Engineer: A phenylalanine stands out on a loop of this site on ribosome-binding factor A, from a Clostridiales bacterium.

The target sequence is: MSFRIDRLNSEMRKVIADVIDNKIKDPRVTQMVSVTNVEVAKDLKTAKVYLSIFGDEDKCKATFEAIRNAAGFIRKELSVAFSEIRSVPSLEFKLDTSMQYSSKIESILEDIKNGGGNNGN

The starting 70-residue minibinder is: SEEEQLRQALKQIEYKITQDQLSEKSVKILAKYYKKYSEEIEEYFKERLKSPEDKEKFEKFLEKVKKELQ

How do they meet?

Analyst: Binder helices 1 and 2 lie against the target's F54 and M32, and helix 1 also crosses the target's S34 strand and M99 helix. Every structure and binding outcome here is computed rather than measured.

Engineer: True or false: Q12F, in the binder's helix 1, changes binding very little.

Analyst: False; predicted binding deteriorates. Q12 hydrogen-bonds to the target's S34 and S52 while resting against M32 and M99. Phenylalanine touches more of the target but cannot make those bonds, and binder Y15 loses its hold on target V35. The extra surface apparently does not compensate.

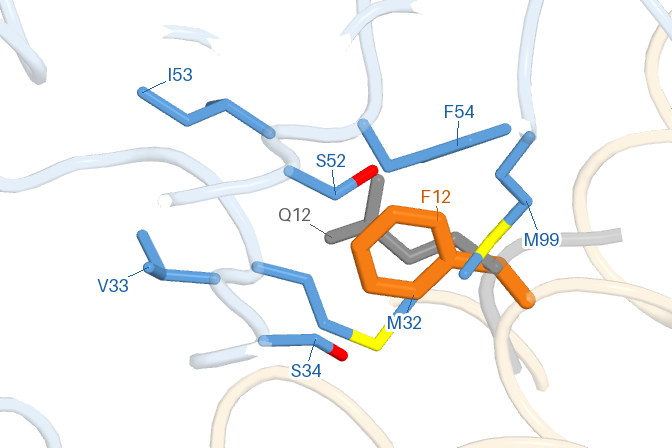
Q12F near target M32, S34, S52 and F54, with the old side chain gray, the new one orange and target residues blue. Here and below, any dashes link polar atoms that lie close in one sampled model; the text counts only contacts that most of the models share.

Engineer: In which direction does Q12R push binding?

Analyst: Sharply downward, in the prediction. No reliable bound arrangement emerges, so there are no new contacts to inspect. A long, charged arginine may fit poorly where glutamine meets the target's serines and methionines.

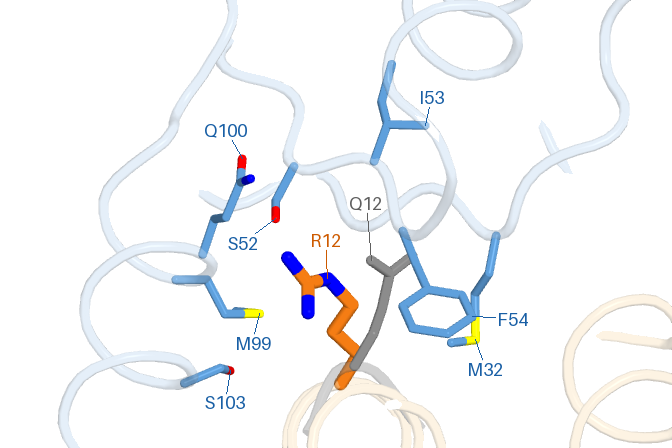
Q12R near target M32, S52, F54 and M99.

Engineer: Should I prioritize Q8I, also in helix 1?

Analyst: Yes; predicted binding rises, and this variant becomes the current lead. Isoleucine keeps glutamine's contact with target F54 and adds Q100, while binder R7 gains a hydrogen bond to target S107. A nonpolar side chain plausibly suits the aromatic ring better.

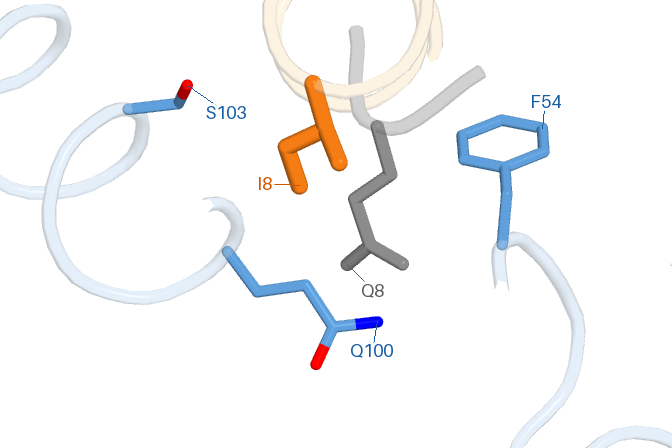
Q8I near target F54, Q100 and S103.

Engineer: True or false: adding I29A, in helix 2, makes little difference.

Analyst: False; modelled binding improves, so the current lead now carries Q8I/I29A. Alanine still touches target M32 and F54. Binder Y33 now reaches F54 and binder K25 bonds to the backbone of target V29, although binder Y15 loses a bond to the backbone of target T36. The smaller residue may let helix 2 settle closer.

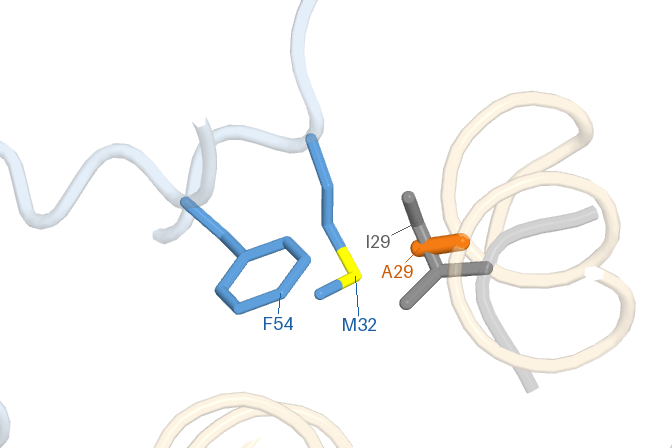
I29A near target M32 and F54.

Engineer: Which way does Q12H move binding?

Analyst: Nowhere; predicted binding stays about level, and Q12 remains. Histidine preserves the hydrogen bonds to target S34 and S52 and also touches I53 and F54. A ring seems acceptable here if it supplies polar partners for the serines.

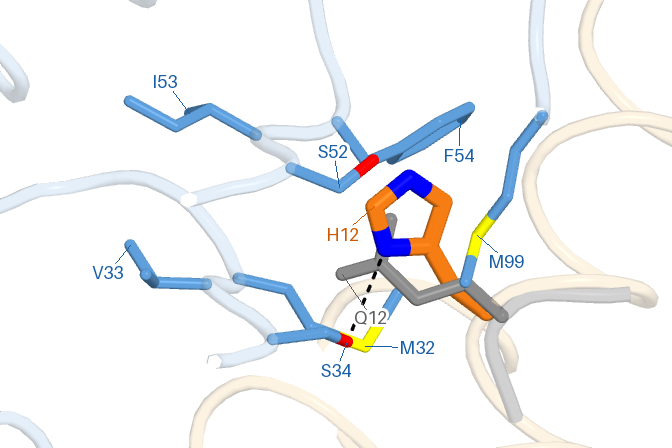
Q12H near target M32, S34, S52 and F54.

Engineer: Is Q12N/K16Y worth prioritizing?

Analyst: No; predicted binding falls steeply, and the binder finds no convincing placement. In the current lead, Q12 bonds to the target's serines, while K16 in the same helix lies along target M32 and S34 and bonds to the V33 backbone. This variant alone cannot separate the changes.

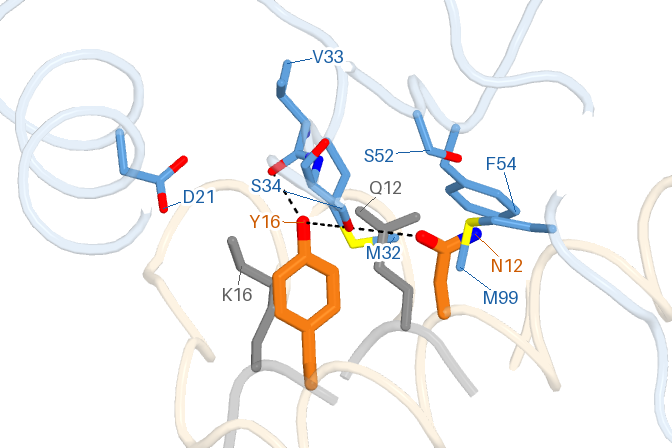
Q12N/K16Y near target M32, V33, S34 and S52.

Engineer: True or false: Q5F/Q12A leaves binding much as it is.

Analyst: False; computed binding deteriorates greatly. Early in helix 1, F5 rests against target F54, which Q5 only grazes. A12 forfeits the serine bonds and scarcely reaches target M32, S34 or M99. That loss is a plausible cause, but neither change is isolated.

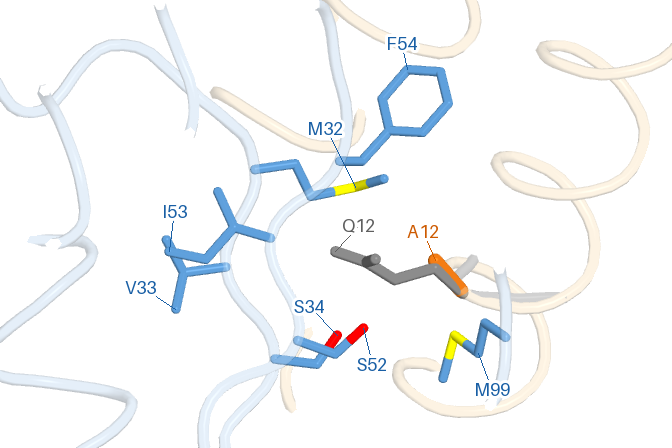
Q12A near target M32, S34, S52 and M99.

Engineer: Where does R7H, in helix 1, take binding?

Analyst: It stays roughly put in the prediction, so R7 remains. Arginine's salt bridge with target E110 gives way to histidine's hydrogen bonds with S103 and E106. One polar attachment to that helix seems to replace another.

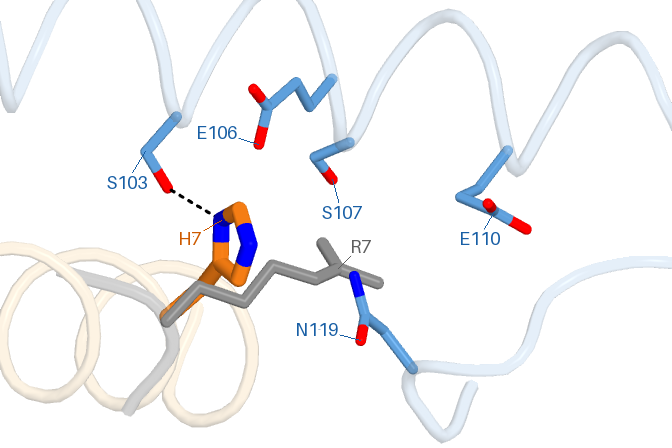
R7H near target S103, E106 and E110.

Engineer: Should I prioritize Q12N by itself?

Analyst: No particular reason; predicted binding is essentially unchanged, and Q12 stays. The shorter amide still bonds to target S34 and S52, though binder K25 loses its bond to target V29. This suggests that the Q12N/K16Y result comes from K16Y, alone or in combination.

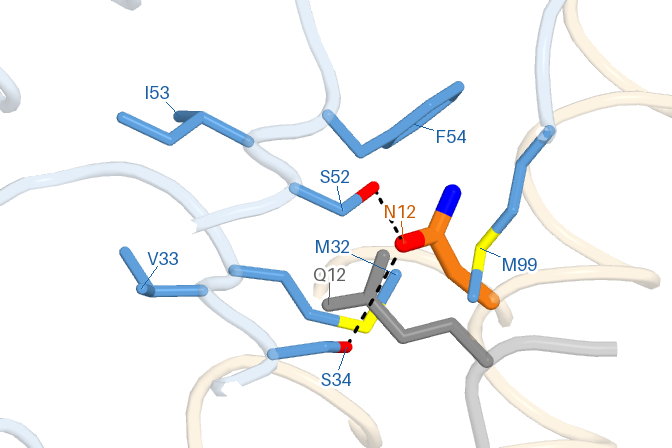
Q12N near target M32, S34, S52 and M99.

Engineer: True or false: K11E/Y33F, with a change in each of those binder helices, has little effect.

Analyst: False; predicted binding drops sharply. K11 bonds to target S102 and forms a salt bridge with E106, whereas E11 only brushes M99. F33 keeps tyrosine's contact with target F54. The binder shifts, and its R7 loses target E110. Repulsion between E11 and target E106 is a reasonable suspect, though Y33F may contribute.

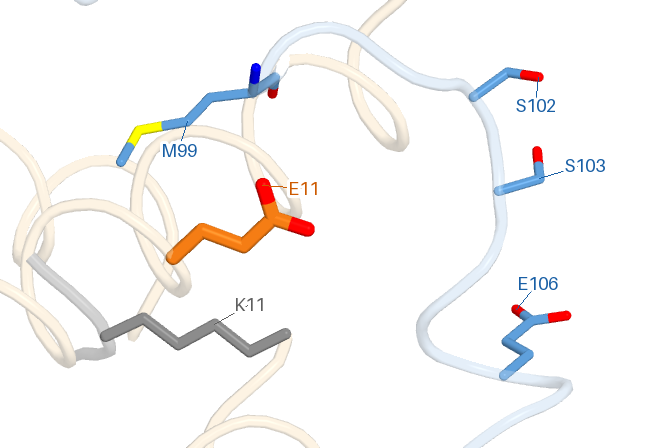
K11E near target M99, S102, S103 and E106.

Engineer: In which direction does A29N push binding?

Analyst: Far downward, by prediction, with no dependable docking. Alanine sits against the nonpolar target residues M32 and F54. Asparagine is larger and probably finds no partner for its amide there.

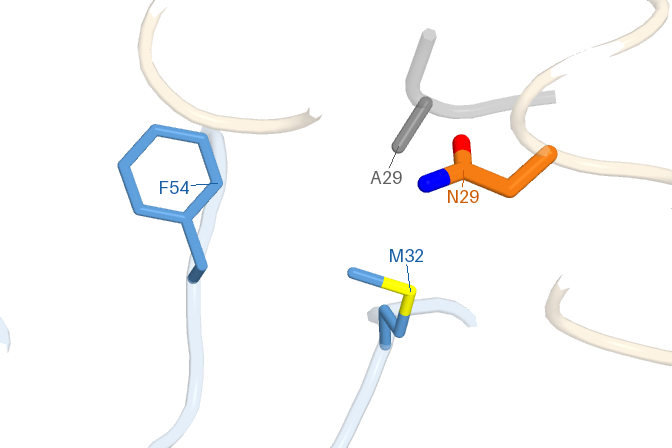
A29N near target M32 and F54.

Engineer: Should I prioritize Q21W, in the loop after helix 1?

Analyst: No; expected binding falls a long way. Q21 touches target A17 and bonds to the V35 backbone. Tryptophan spreads over target R13, K14, A17 and V35 without that bond, and binder K25 loses its bond to target V29. Bulk appears a poor substitute for these backbone links.

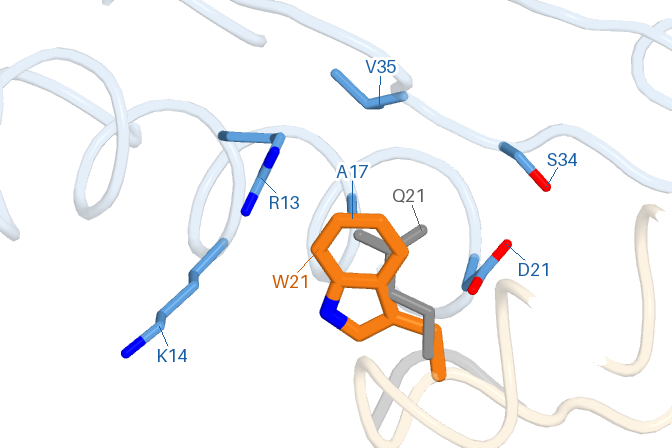
Q21W near target R13, K14, A17 and V35.

Engineer: True or false: K11D/Y15M, both in helix 1, hardly alters binding.

Analyst: False; modelled binding deteriorates severely. D11 gives up lysine's links to target S102 and E106. Y15 covers target S34, V35, T36 and M99, but M15 merely skims S34 and T36. The binder shifts, again breaking its R7 salt bridge with target E110. Charge reversal, loss of the ring or both could be responsible.

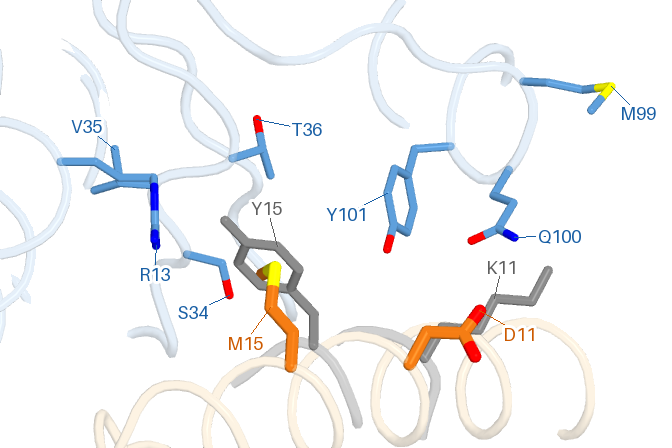
K11D/Y15M near target S34, V35, T36, M99 and Q100.

Engineer: Which way does E4S/S23K move binding?

Analyst: Steeply downward in the prediction, leaving no credible complex. In the current lead, E4 of helix 1 touches target K104 and has a backbone hydrogen bond with S103, while the loop's S23 sits against target D21. Lysine might seem suited to that aspartate, and the contacts do not explain the drop.

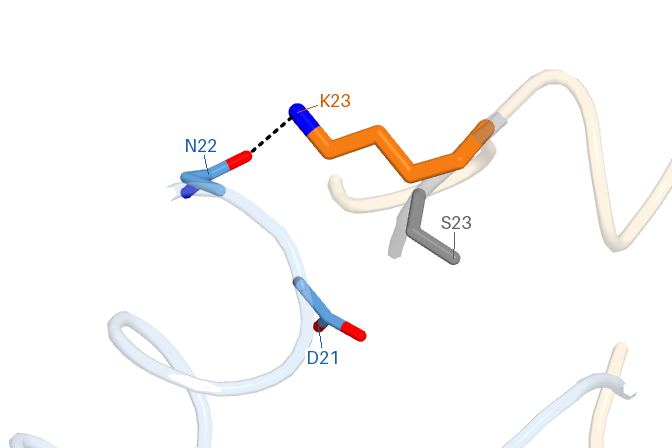
S23K near target D21 and N22.

Engineer: Does Y33D deserve priority?

Analyst: No; predicted binding falls heavily. Tyrosine leans on target F54, while aspartate holds no lasting contact. Binder K25 also loses its bond to target V29 and its contact with Q31, although binder Y15 regains its bond to target T36. Helix 2 probably benefits from a ring beside F54.

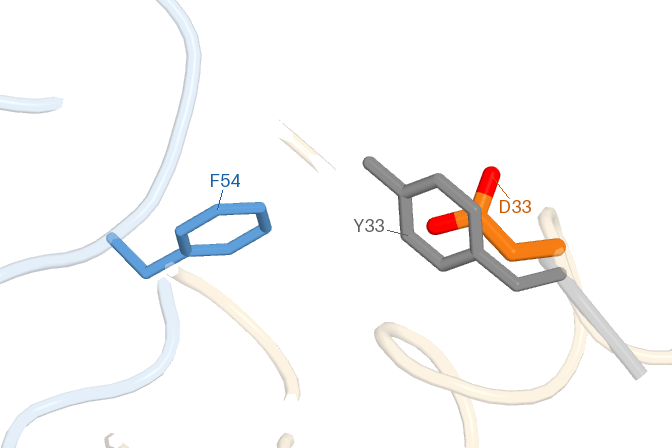
Y33D near target F54.

Engineer: True or false: Y15F/K25R changes binding very little.

Analyst: False; predicted binding improves, and both changes enter the current lead. F15 covers the same target patch as tyrosine, without the bond to the V35 backbone. In helix 2, R25 keeps lysine's bond to the target V29 backbone, adds one to the I20 backbone and forms a salt bridge with D21. Arginine's broader bonding group could explain the gain, but neither change is tested alone.

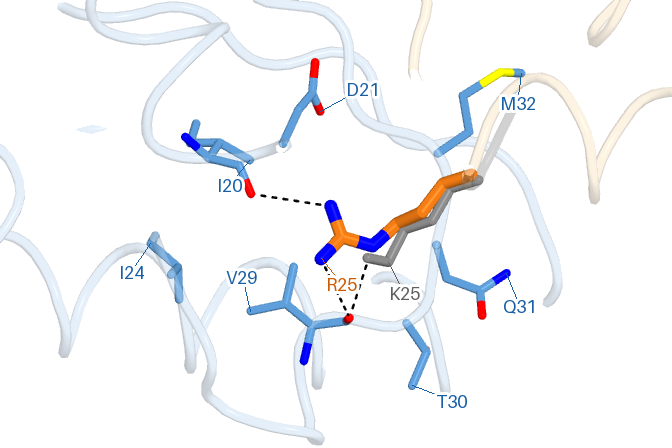
K25R near target I20, D21, V29 and M32.

Engineer: Which design is best overall?

Analyst: The one carrying Q8I/Y15F/K25R/I29A. It is predicted to bind far better than the start, with a confidently modelled interface.

Its sequence is: SEEEQLRIALKQIEFKITQDQLSERSVKALAKYYKKYSEEIEEYFKERLKSPEDKEKFEKFLEKVKKELQ

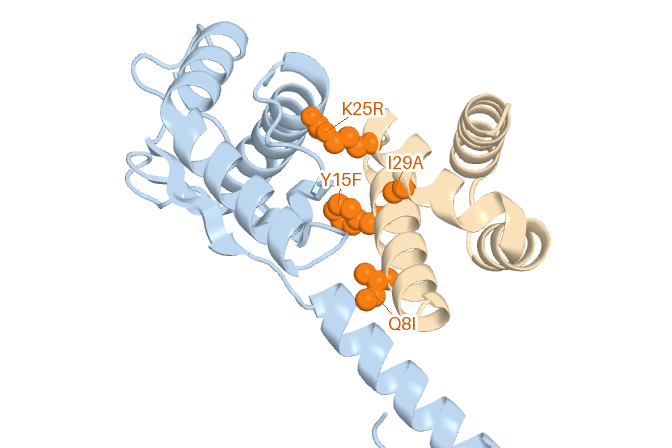
The final complex, with the target pale blue, the binder pale orange and side chains that differ from the start as orange spheres.

Engineer: What does this target want from a binder?

Analyst: The predictions favor nonpolar contact around the target's F54 and M32, from isoleucine at binder position 8, a small alanine at 29 and an aromatic ring at 33. Binder position 12 wants a modest polar side chain that bonds to target S34 and S52: glutamine, histidine or asparagine. Binder Q21 is worth keeping for its bond to the target backbone, and position 7 accepts arginine or histidine.

Evidence from paired changes is less certain, but favors binder K11 facing target E106, K16 beside the target's V33 backbone, a ring at 15 over target S34 to T36, and R25 reaching target D21.

The predictions argue against phenylalanine or arginine at binder position 12, tryptophan at 21, asparagine at 29, aspartate at 33 and probably an acid at 11. Touching more of the target does not seem to repay the loss of well-placed hydrogen bonds.